# Side-chain requirements of a minibinder for a DUF1797 protein

The target is a DUF1797 family protein from Bacillaceae. Its binding site comprises an exposed β-strand and the loops and helices around it.

Target sequence: MEFAKIRHLAEELKEVPYIGSDVTHVFKLEDRKLLSLKYSRDLKLFQVTRIEGQIVTDYTQAEQAAAEIQYVLESYSEK

The 70-residue minibinder pairs its first strand with that target strand and lays a helix alongside.

Starting binder sequence: GNSLSLEGKEQEPEILVTAPEEIAADMAAWGQERAEGTAAESDAKKVTITLTVTRDGNIWRFRYRVRFEN

Predicted structure:
């Protein structure tokens, strides 16, 4: 998936209209769930979860979150 | 095992929305609009949006899967 598309998906999360809801983008490769992406309005942070390890990393900018997502997706394409 | 390029692998972006009942319809519409936007920006010959709805008490979960086929 291209970086620009991943960044766009991240930017959309900042436009979620209701605080009482939870919205997550899931990134899969051949049915394997690799990453999820959320935006926390309270913390003003993008949260990227590496699903297999349940490792959460926080980013202030959509570009940073998109770069990690792209990196991970590319890493699995080499296996 | 074969090494596969990212470009040669099937990718299906998913949007997961979890909302309480009183805002569920508005959040379902929000999720649908985002999935349609994703589909509209694709170069694929066919784009299919699949919506799965589940309910857990007062919490509604909407899964929008956007599938690209060339």
């Amino acid at each position: 998936m291209e970086f620009a598309k991943i960044r766009h998906l991240a930017e959309e999360l900042k436009e979620v209209p209701y605080i009482g809801s939870d919205v997550t983008h899931v990134f899969k490769l051949e049915d394997r769930k690799l990453l999820s992406l959320k935006y926390s309005r309270d913390l003003k942070l993008f949260q990227v979860t590496r699903i297999e390890g349940q490792i959460v990393t926080d980013y202030t900018q959509a570009e940073q979150a998109a770069a990690e997502i792209q990196y991970v997706l590319e890493s699995y394409s080499e296996k | 095992g074969n090494s596969l390029s990212l470009e040669g692998k099937e990718q299906e972006p998913e949007i997961l929305v979890t909302a309480p009942e009183e805002i569920a319809a508005d959040m379902a519409a929000w999720g649908q609009e985002r999935a349609e936007g994703t589909a509209a920006e694709s170069d694929a010959k066919k784009v299919t949006i699949t919506l799965t709805v589940t309910r857990d008490g007062n919490i509604w979960r909407f899964r929008y899967r956007v599938r690209f086929e060339n």

All structures and effects on binding described here come from computation rather than experiment. Each round makes one or more replacements in the template, the best design so far, and is judged against it.

## The paired strand and neighbouring helix

With Val17 to Asn, the binder is predicted to bind less tightly. Val17 rests against target Val23, and the variant has no reliable placement. A polar amide probably suits this nonpolar contact poorly.

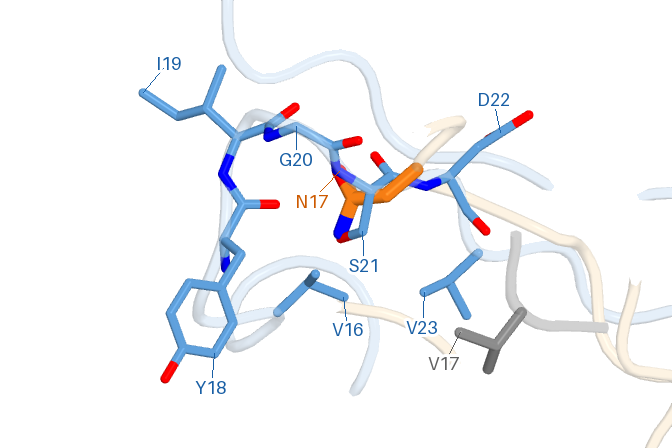
Val17 to Asn near target Val23, with the old side chain gray, the new one orange and target residues blue. The close-ups each come from a single predicted structure, whose polar contacts are dashed; the description keeps to bonds found in a majority of the models.

Following Ala19 to Asn and Thr38 to Leu, the target is expected to be bound worse than by the template. Ala19 only grazes target Gly20 and Ser21, as Thr38 does target Leu9. The variant's pose is uncertain, and neither replacement can be blamed alone.

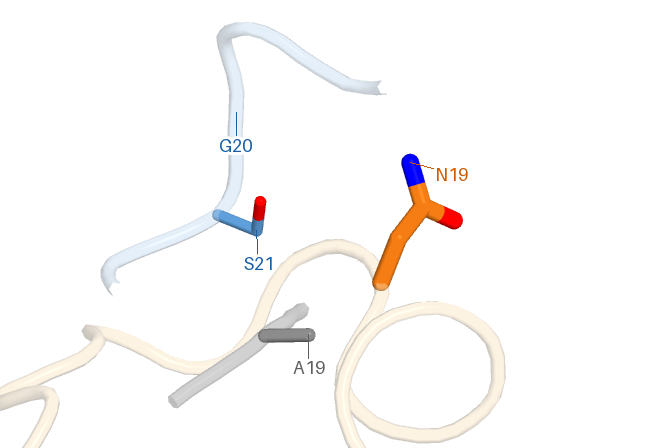
Ala19 to Asn beside target Gly20 and Ser21.

When Glu41 to Leu is modelled, the complex is destabilized. This helix glutamate merely brushes target His8, and the variant lacks a dependable pose, so the contacts leave the loss unexplained.

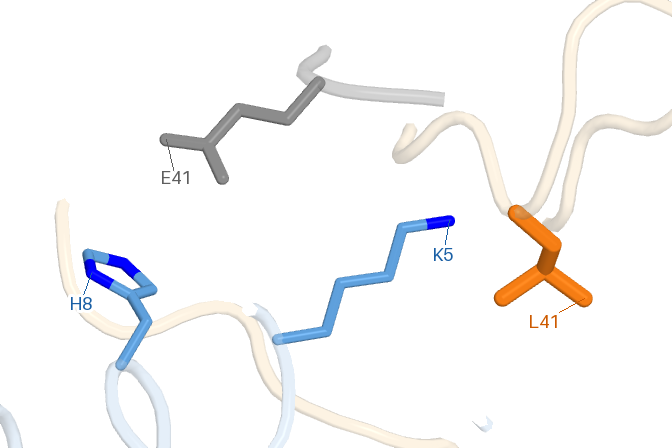
Glu41 to Leu near target Lys5 and His8.

With Glu12 to Tyr and Trp30 to Met, predicted binding weakens. Binder Glu12 skims target Val26 and Lys28, whereas Trp30, on the helix, covers target Glu15, Val16, Pro17 and Val23 and hydrogen-bonds to the Glu15 backbone. Losing the indole is a plausible cause, but the replacements are not separated and no clear pose emerges.

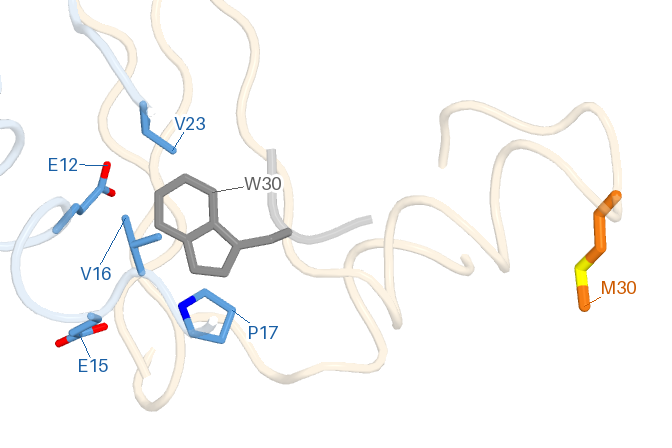
Trp30 to Met among target Glu15, Val16, Pro17 and Val23.

Following Leu16 to Glu, computed binding is worse than the template's. Leu16 pairs its backbone with target Thr24 and leans on target Val26. The variant cannot be placed with confidence, perhaps because a carboxylate is a poor neighbour for valine.

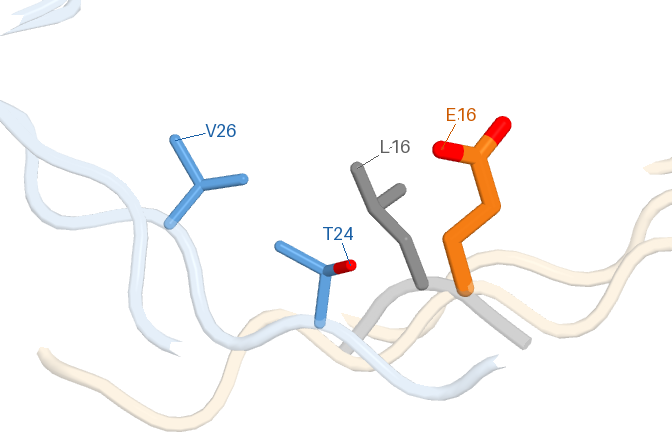
Leu16 to Glu opposite target Thr24 and Val26.

When Trp30 to Leu is modelled, the complex loses stability and its pose becomes uncertain. Like methionine, leucine can neither match the indole's breadth nor donate its hydrogen bond to target Glu15, suggesting that hydrophobicity alone is insufficient. The starting design remains the template.

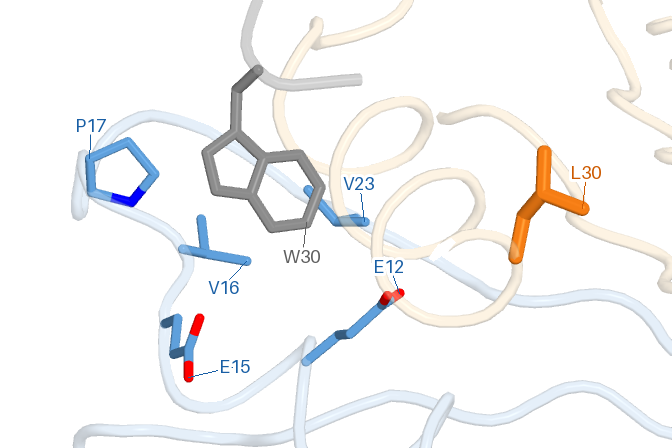
Trp30 to Leu among target Glu15, Val16, Pro17 and Val23.

## Along the helix face

With Ile23 to Glu, the binder is predicted to bind far more tightly, and this variant becomes the template. Ile23 lies against target Tyr18 and Gly20. Glutamate keeps the tyrosine contact and hydrogen-bonds to the backbone and side chain of target Ser21, while binder Arg34 gains a salt bridge to target Glu15. The carboxylate seems to suit this loop's donors, although removing isoleucine may itself matter.

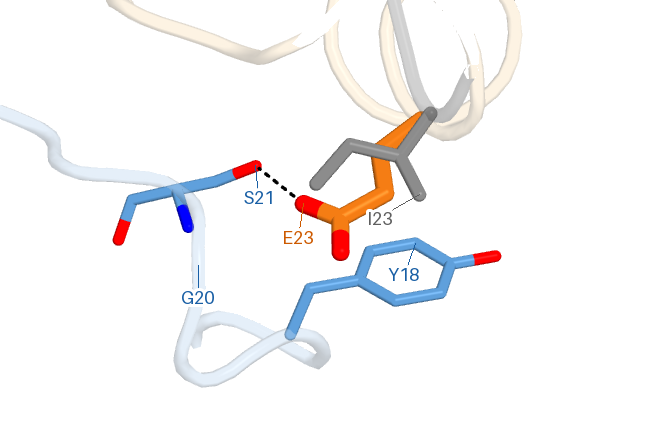
Ile23 to Glu beside target Tyr18, Gly20 and Ser21.

Following Gly37 to Arg, the target is expected to be bound about as well as by the template, which is retained. Glycine has no persistent partner, while arginine forms a salt bridge with target Glu12. The cost of desolvating and ordering a long side chain may cancel that attraction.

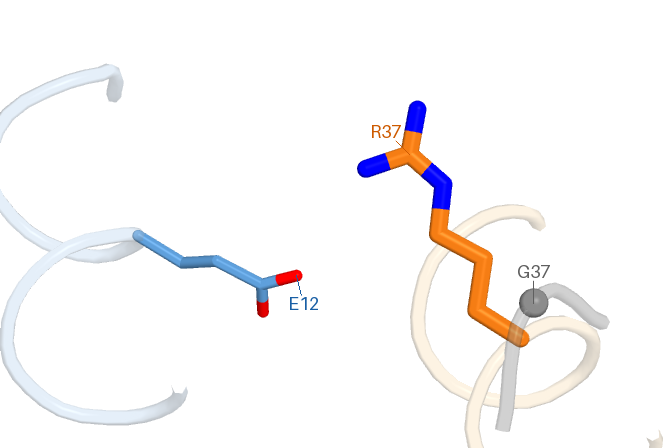
Gly37 to Arg near target Glu12.

When Met27 to Val is modelled, the complex is greatly destabilized. Met27 nestles among target Val16, Pro17, Tyr18 and Ser21, and the variant has no trustworthy pose. Short, β-branched valine probably cannot reach as far into this loop, and it is also less favorable in a helix.

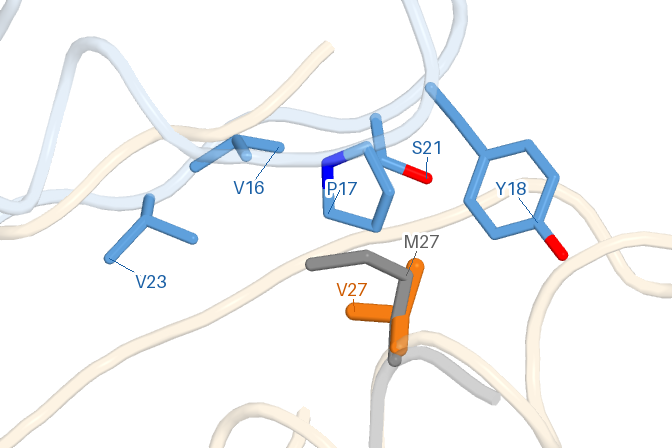
Met27 to Val among target Val16, Pro17, Tyr18 and Ser21.

## The first strand and the loop before it

With Leu16 to Ser, predicted binding is far weaker. Serine preserves the backbone pairing with target Thr24, but the packing against target Val26 disappears and the binder shifts. Together with the glutamate variant, this suggests that position 16 needs a nonpolar side chain.

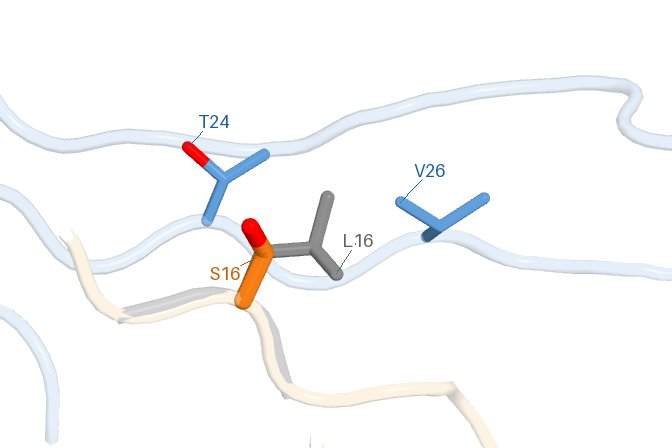
Leu16 to Ser opposite target Thr24 and Val26.

Following Glu7 to Asn and Glu10 to Arg, the target is predicted to be bound better, and both replacements enter the template. Neither loop glutamate has a lasting target contact. Asn7 now touches and hydrogen-bonds to target Ser77, and the Arg10 backbone hydrogen-bonds to target Glu30. Binder Leu6 gains packing against target Leu73 and Glu74, although some contacts lapse, including a salt bridge from binder Glu12 to target Lys5. Removing negative charge plausibly lets the loop approach this acidic surface, but the credit cannot be divided here.

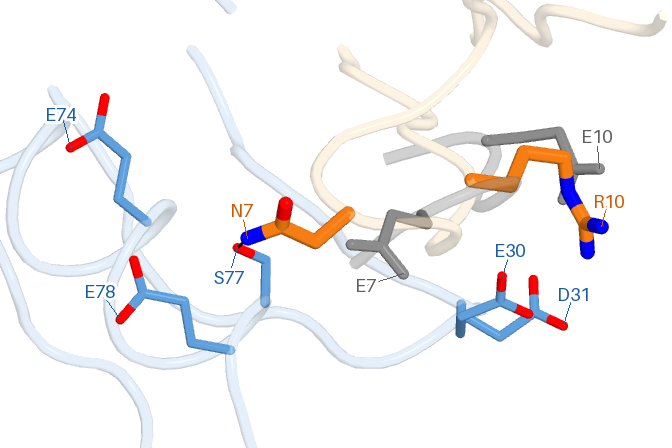
Glu7 to Asn and Glu10 to Arg near target Glu30, Asp31, Glu74 and Ser77.

When Asn7 to Ser is modelled, the complex is destabilized. Serine loses the hold on target Ser77, and binder Leu6 parts from target Leu73, Glu74 and Ser77. Since serine is also neutral, asparagine appears to offer more than charge removal, perhaps the reach to tether the loop.

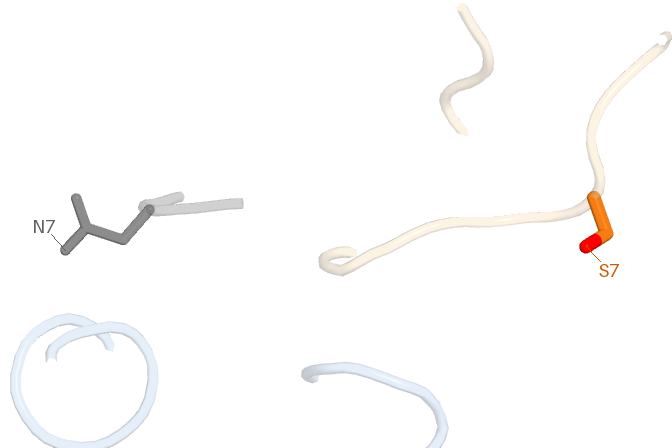
Asn7 to Ser, with the old binder laid onto the new pose.

With Pro20 to Gln, the binder is computed to bind far less tightly. Pro20 makes only glancing contact with target Gly20 and Ser21, and glutamine makes none that persists. The binder nevertheless moves, and its Leu6 leaves the target's C-terminal helix. Proline's rigidity may help set the geometry between the binder's strand and helix.

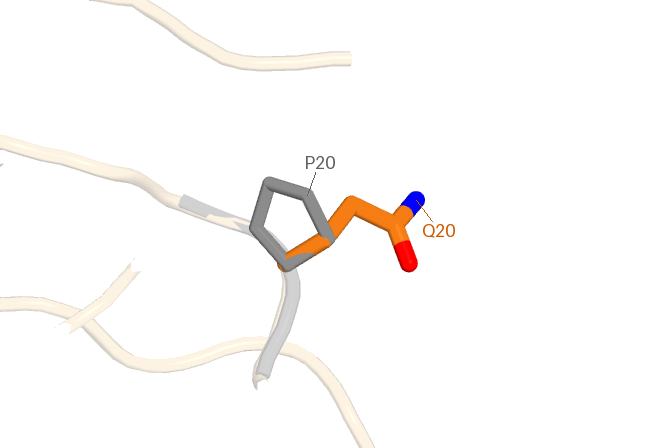
Pro20 to Gln, with the old binder laid onto the new pose.

Following Glu14 to Lys, expected binding is far worse than the template's. Glu14 pairs its backbone with target Val26 and forms a salt bridge with target Lys28. The variant yields no reliable pose, and the charge reversal probably turns attraction into repulsion.

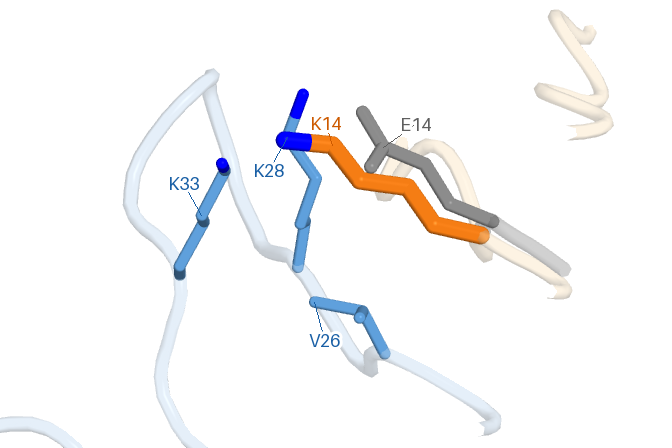
Glu14 to Lys near target Val26, Lys28 and Lys33.

When Pro13 to Leu is modelled, the complex is stabilized, and the replacement is carried forward. Proline touches target Met1, whereas leucine reaches target Leu9, His25 and Phe27. It likely fills this largely nonpolar patch better, and it restores a backbone amide hydrogen suited to a strand. Elsewhere, binder Glu12 settles against target Lys28, while binder Thr38 loses a hydrogen bond to target Lys5.

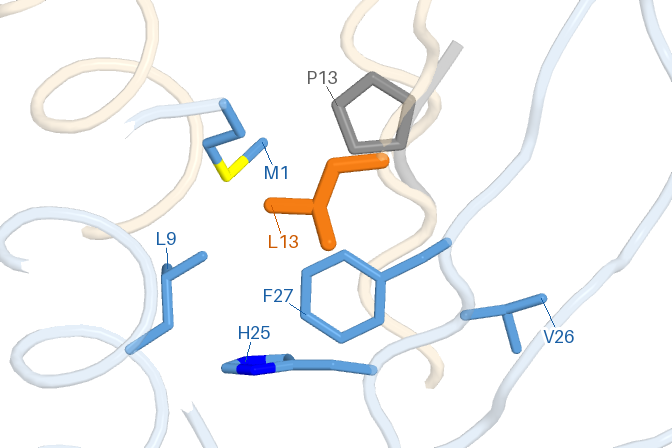
Pro13 to Leu among target Met1, Leu9, His25 and Phe27.

## The edges of the interface

With Glu23 to Leu, the binder is predicted to bind about as tightly, so the template keeps glutamate. Leucine gives up the hydrogen bonds to target Ser21 and contacts target Tyr18 and Gly20, as isoleucine does. Those bonds thus seem dispensable in this template. Glutamate and leucine both favor helices more than isoleucine, which could account for both rounds, although the backgrounds differ.

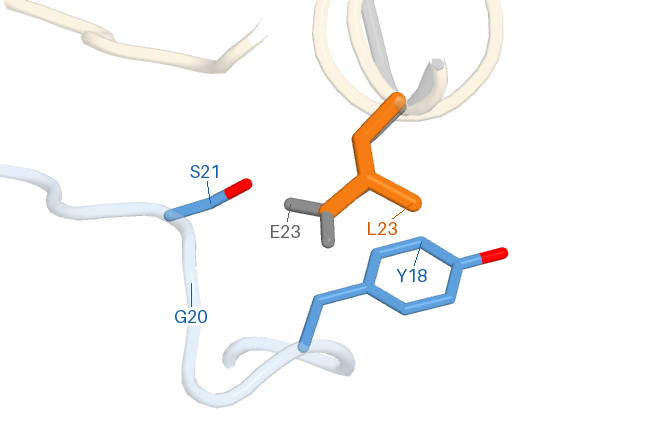
Glu23 to Leu beside target Tyr18, Gly20 and Ser21.

Following Lys9 to Met and Asp43 to Gly, computed binding roughly matches the template's, and neither is kept. Methionine trades lysine's hydrogen bonds to the backbone of target Ser77 and Lys79 for added packing against target Leu29 and Tyr76. Glycine removes a negative charge near target Glu2. The effects may each be small, or they may offset one another.

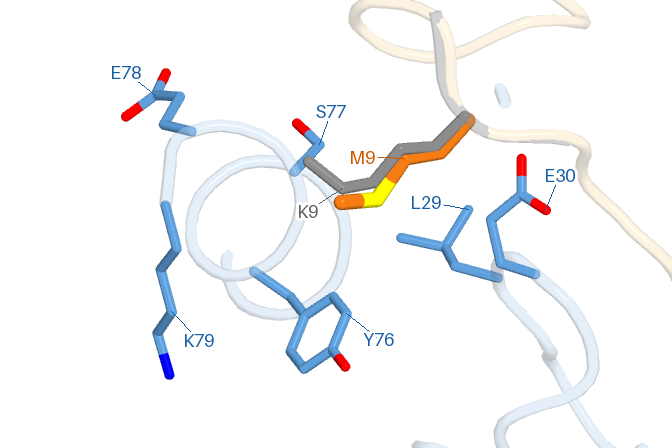
Lys9 to Met near target Leu29, Glu30, Tyr76 and Ser77.

## What the target wants from a binder

The best design of the series carries Glu7 to Asn, Glu10 to Arg, Pro13 to Leu and Ile23 to Glu. Its interface is modelled with confidence, and its predicted binding is far better than the starting design's.

Final binder sequence: GNSLSLNGKRQELEILVTAPEEEAADMAAWGQERAEGTAAESDAKKVTITLTVTRDGNIWRFRYRVRFEN

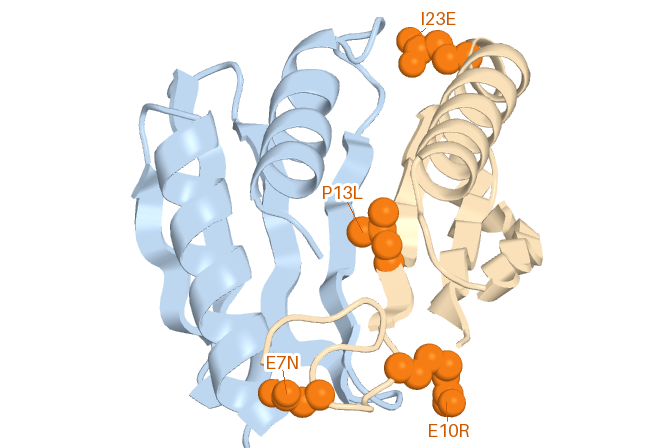
The final complex, with the target pale blue, the binder pale orange and side chains that differ from the start as orange spheres.

The predictions favor a binder strand paired along target Asp22 to Lys28. It should offer leucine at 13 for the patch around target Phe27, an acid at 14 for target Lys28, and nonpolar side chains at 16 and 17, with proline kept at 20. On the binder helix, they favor long Met27 and broad Trp30 against target Val16 and Pro17, and glutamate or leucine at 23. In the binder loop, they favor Asn7, accompanied by Arg10, with Leu6 resting on the target's C-terminal helix.

They disfavor polar replacements at binder positions 16 and 17, a positive charge at 14, smaller side chains at 27 and 30, serine at 7 and, for unclear reasons, leucine at 41. An added salt bridge, as at binder position 37, does not necessarily improve predicted binding.